# Designing a minibinder for a putative restriction endonuclease domain-containing protein from Ignavibacteriota

Target: MKVTYQDILALGETNRRIELFDGECIMPAMPTSQHQYIATRLAVYIFNYVEGRGLGKTFGSPVDVYVSETTVLQPDLSYLSNERLFIDDGNKLNGAPDLVIEILSQATEQRDRTFKFREYTRSGAKEYWLVSPDKKEIEVYQNSEKGFEPAALYRRSDTLNTPLFGDIQLKVGLIFE

Starting binder: MSEEALRELIEAAVEAARARGVSIEGLRIEDIGDGIRISADPSMTRENFRVLKEFIREAARRL

All structures and binding effects here are computed rather than measured, so they may be mistaken.

## The second helix and the loops

Problem: What happens if the binder takes D to W at position 34, F to Y at position 49 and A to Y at position 60?

Solution: The design is inferior by the score. Originally, D34 hydrogen-bonds backbone to backbone with target A29, F49 rests on target M1, K2 and V3, and A60 touches target T14 and M27. The mutant cannot be placed reliably, and no single mutation can be blamed.

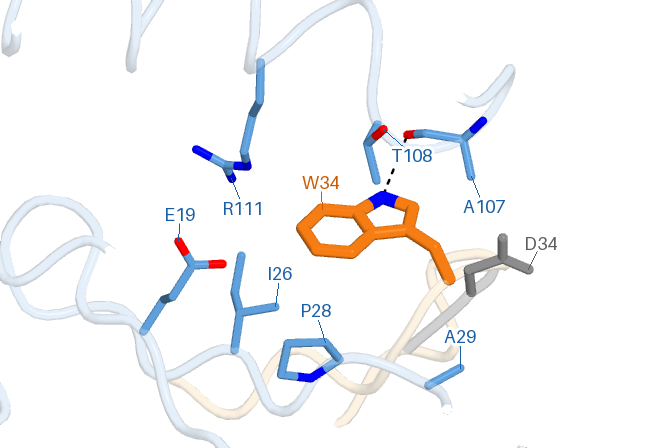
D to W at position 34 near target P28, A29 and A107, with the old side chain gray, the new one orange and target residues blue. In every panel, a dashed line is a polar contact in that particular model; some don't hold up in repeat predictions, and the text doesn't count them.

Problem: What about A to M at position 60 alone, late in the second helix?

Solution: This is predicted to be beneficial and becomes the template. M60 keeps contact with target M27 and trades target T14 and N15 for R16. A longer, flexible nonpolar side chain plausibly fits against M27 better.

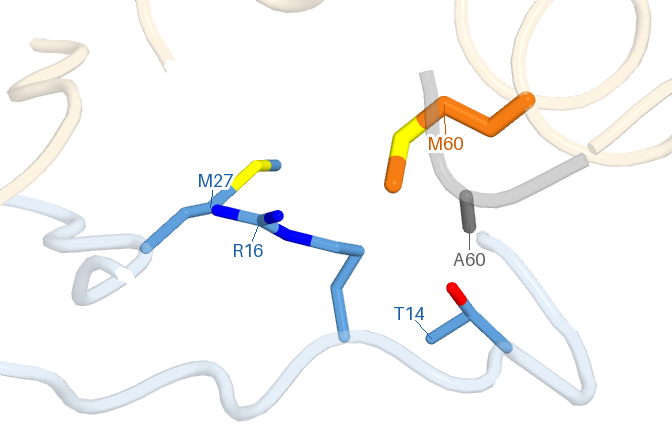
A to M at position 60 near target T14, R16 and M27, with the old binder laid onto the new pose.

Problem: How does M to V at position 44, in a loop, fare?

Solution: It is predicted to be harmful. M44 lies against target M1, which the shorter valine only grazes, so reach seems to matter.

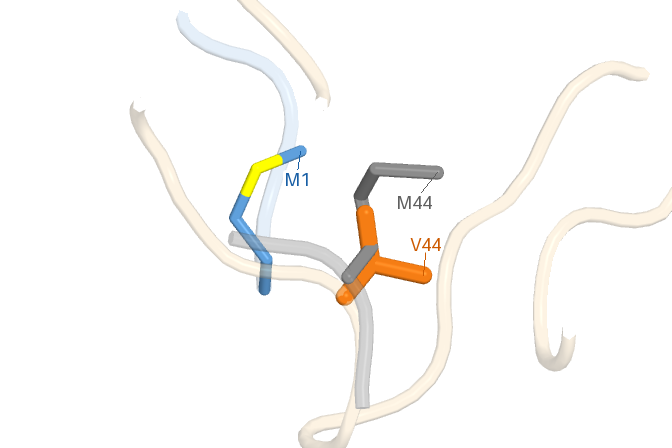
M to V at position 44 beside target M1.

Problem: What follows from P to E at position 42, E to R at position 54 and R to Y at position 57?

Solution: The design is predicted to bind more weakly. Loop position 42 hardly meets the target before or after, and helix position 54 has no lasting contact. Where R57 touches target L11, Y57 spans L11 through T14, but binder L6 and I10 lose target M27. The individual effects cannot be separated.

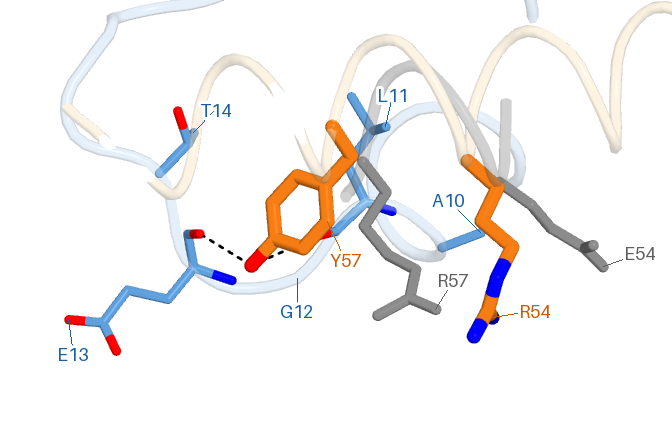
R to Y at position 57 and E to R at position 54, near target A10 through T14.

## The pairing strand and the helices

Problem: Can the binder's second strand take I to D at position 36?

Solution: The result is far inferior by the score. I36 forms a backbone hydrogen bond with target M27, whereas the mutant has no dependable pose. Aspartate suits strands poorly and probably brings charge into a nonpolar patch.

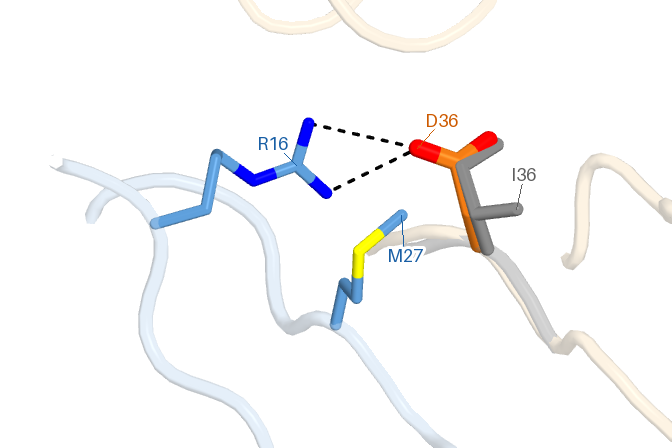
I to D at position 36 near target R16 and M27.

Problem: How does the second helix respond to F to R at position 49?

Solution: The mutation is predicted to be very harmful. F49 covers target M1, V3 and D7, and with arginine the placement becomes uncertain. Despite the nearby acid, this site appears to need a hydrophobic group.

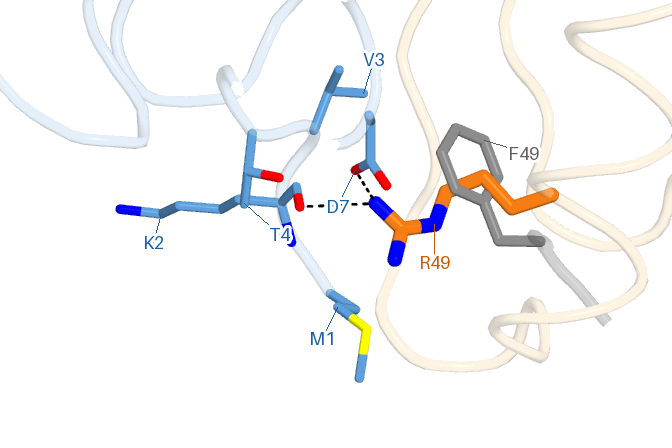
F to R at position 49 near target M1, V3 and D7.

Problem: What if P to E at position 42 and R to Y at position 57 come with K to L at position 53?

Solution: This design is predicted to bind much more tightly, and all three mutations enter the template. L53 gives up lysine's salt bridge with target D7 and settles on target L11. Y57 retains L11, adds target T14 and R16, and hydrogen-bonds to T14 and the N15 backbone. E42 remains peripheral. Nonpolar cover for L11 may explain the gain, but the earlier combination also differs at position 54, so leucine's share is unresolved.

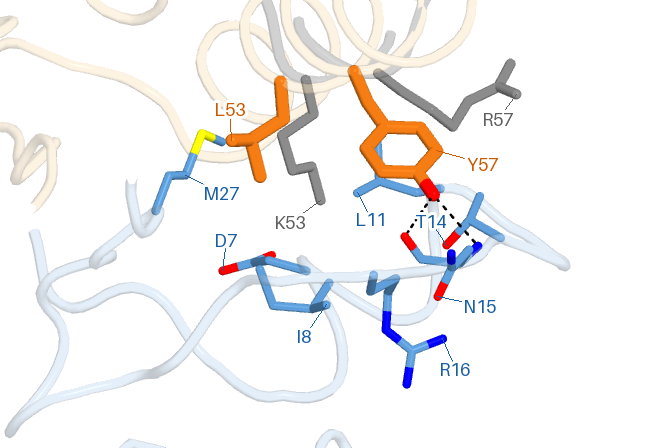
R to Y at position 57 and K to L at position 53 near target D7, L11, T14 and R16, with the old binder laid onto the new pose.

Problem: Does L to M at position 6, in the first helix, matter?

Solution: It is predicted to be neutral, and the template stands. M6 lacks leucine's contact with target M27, but binder I36 picks up that residue, perhaps compensating.

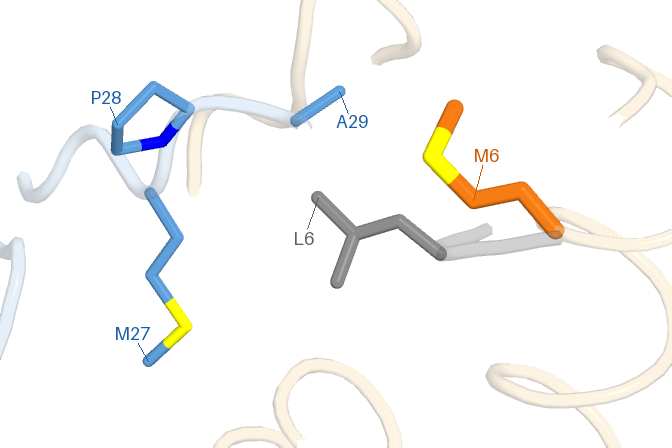
L to M at position 6 near target M27, P28 and A29.

Problem: What does I to G at position 32, in a loop, do?

Solution: The predicted effect is deleterious. I32 leans on target I26, and glycine loses that hydrophobic contact while probably loosening the loop.

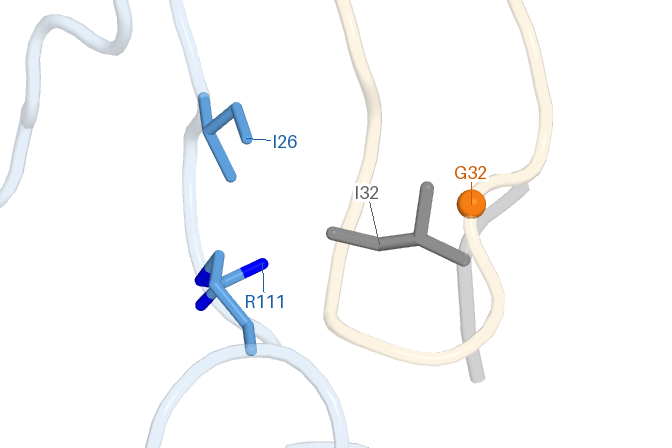
I to G at position 32 near target I26 and R111.

Problem: What comes of reversing a charge on the second helix, R to E at position 50?

Solution: The reversal is predicted to be harmless, though it is not adopted. A salt bridge with target D7 gives way to neighboring like charges, yet E50 still touches target D7 and A10. The bridge seems dispensable.

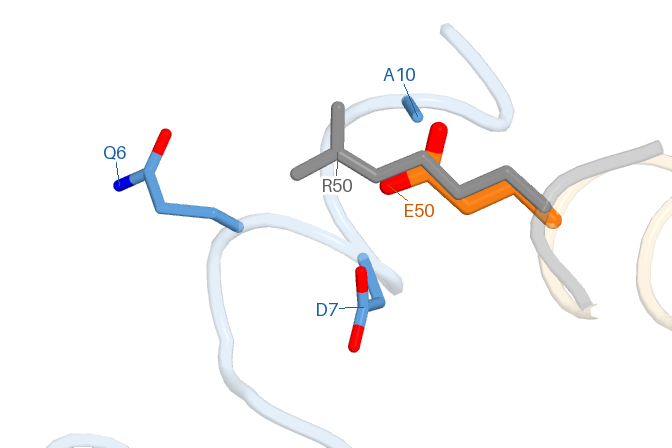
R to E at position 50 near target Q6, D7 and A10.

Problem: And T to V at position 45, in the loop before that helix?

Solution: The score is about level, so T45 stays. Threonine only brushes target M1 and valine makes no stable contact, leaving little at stake.

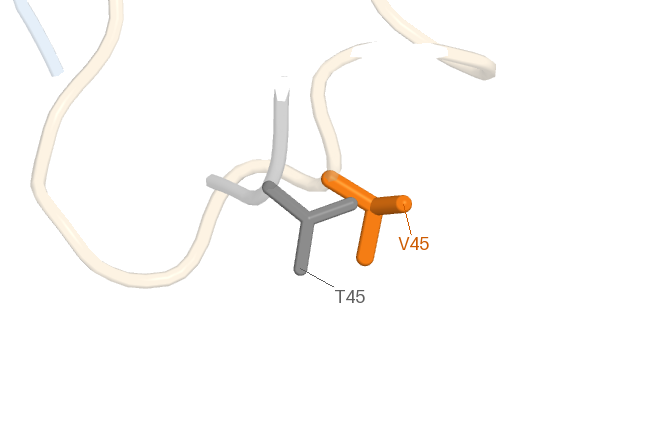
T to V at position 45, with no target residue close enough to draw.

Problem: What about E to R at position 15, in the first helix?

Solution: The design is superior by the score and becomes the template. Neither residue holds a contact with the target. Elsewhere, binder R46 gains target M1 and Y57 gains target E13 while other contacts disappear, so the contacts offer no clear explanation.

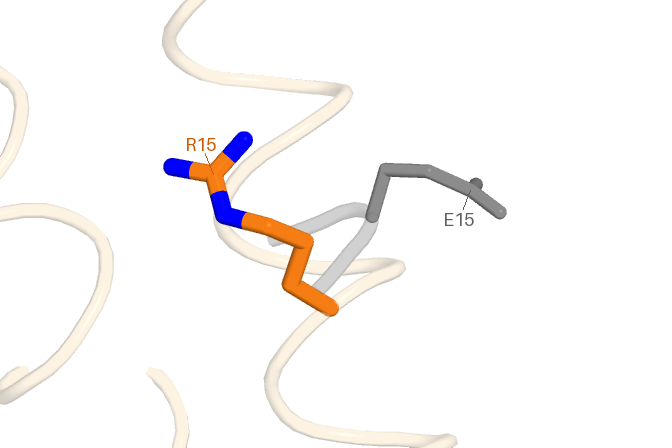
E to R at position 15, with no target residue close enough to draw.

## Around the target's N-terminal segment

Problem: How does R to Y at position 46, early in the second helix, turn out?

Solution: The design is predicted to bind far more weakly. R46 makes a salt bridge with target D7 and a hydrogen bond to the target K2 backbone. Tyrosine still touches target M1 and hydrogen-bonds to D7, but lacks both arginine interactions. Binder A40, D41 and M44 also lose M1, suggesting that arginine helps hold this terminus.

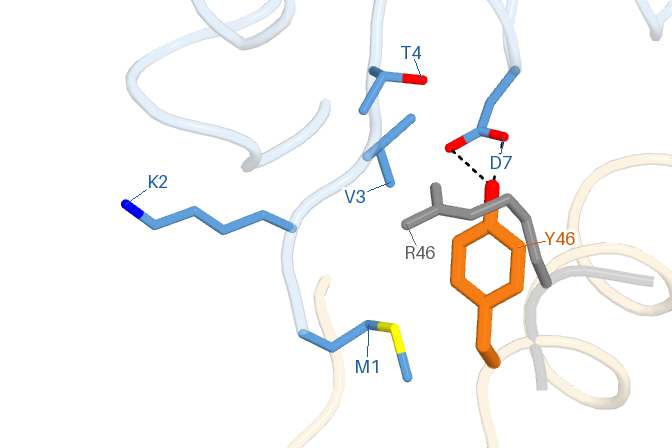
R to Y at position 46 near target M1, K2 and D7.

Problem: What is the effect of A to K at position 40, on the second strand?

Solution: It is predicted to be deleterious. Lysine reaches target V3 and hydrogen-bonds to the target M1 backbone, but alanine's backbone pairing with M1 goes, as do the M1 contacts of binder D41 and M44. Extra bulk may displace the terminus.

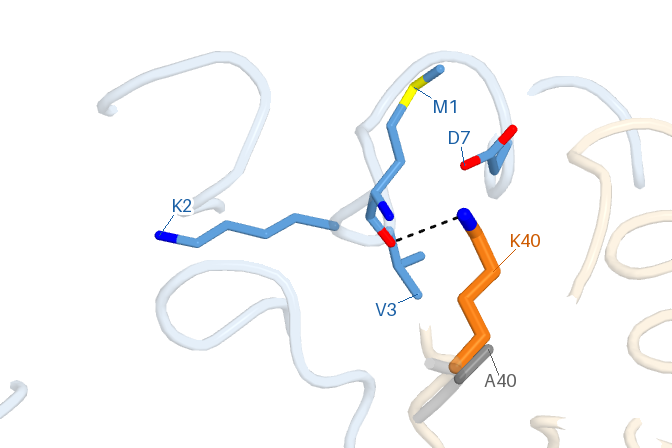
A to K at position 40 near target M1 and V3.

Problem: What results from I to L at position 36, A to M at position 40 and L to V at position 53?

Solution: By the score, this is far inferior. L36 keeps the backbone bond to target M27 but loses the packing, and V53 scarcely reaches target L11 and M27, which leucine covers. M40 adds packing on target M1 and V3, while binder D41, M44 and F49 lose M1. Any of the three could contribute.

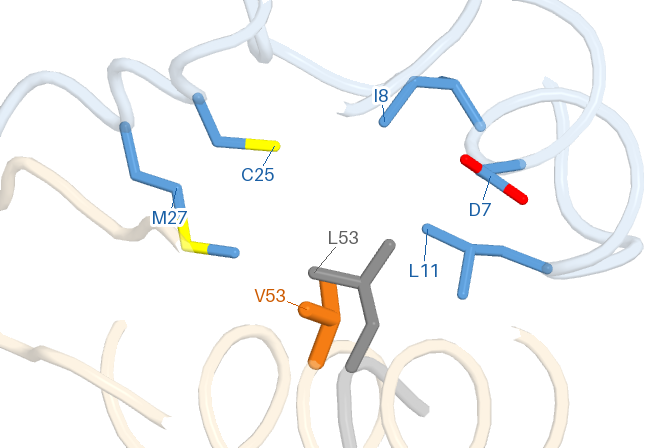
L to V at position 53 near target L11 and M27.

Problem: How does R to V at position 50 compare with the template?

Solution: Weaker binding is predicted. Valine still touches target D7 and A10, without the salt bridge. Since glutamate is tolerated, the likelier cause is that a short, β-branched side chain suits this helix position poorly.

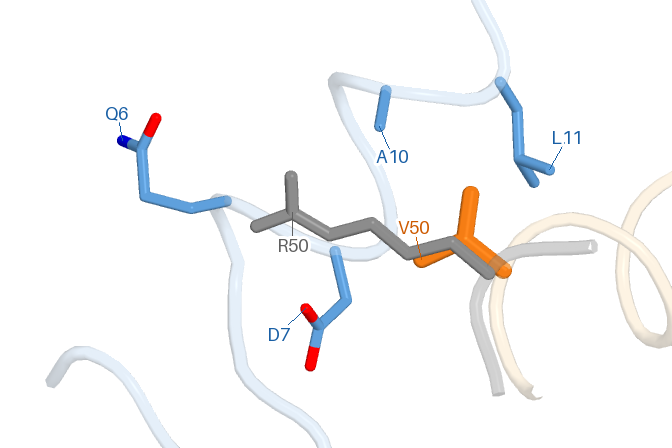
R to V at position 50 near target D7 and A10.

## What the target wants

The best design carries E to R at position 15, P to E at position 42, K to L at position 53, R to Y at position 57 and A to M at position 60. It is far superior to the start by the score, with a confidently predicted interface.

Final binder: MSEEALRELIEAAVRAARARGVSIEGLRIEDIGDGIRISADESMTRENFRVLLEFIYEAMRRL

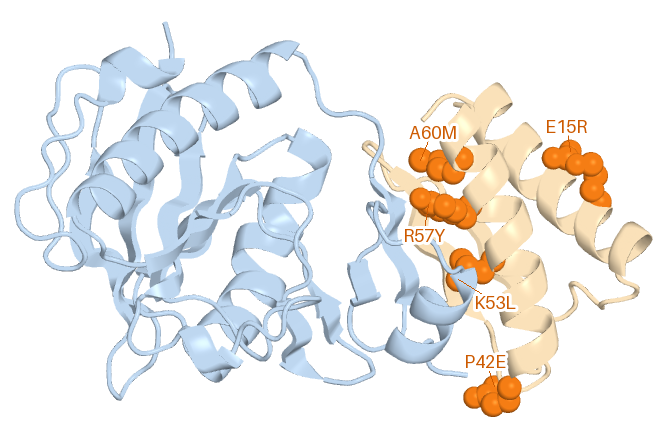
The final complex, with the target pale blue, the binder pale orange and side chains that differ from the start as orange spheres.

The predictions favor a binder strand whose I36 and I38 pair with target M27 and C25, flanked by hydrophobic I32 on target I26. Along the second helix, they favor methionine at 60 against target M27 and, as a combination, leucine at 53 and tyrosine at 57 over target L11. Around target M1, they favor small A40, long nonpolar M44, aromatic F49, and R46 bridging to target D7. Position 50 accepts a long side chain of either charge.

They disfavor aspartate at 36, arginine at 49, tyrosine at 46, bulk at 40, glycine at 32, and valine at 44 or 50.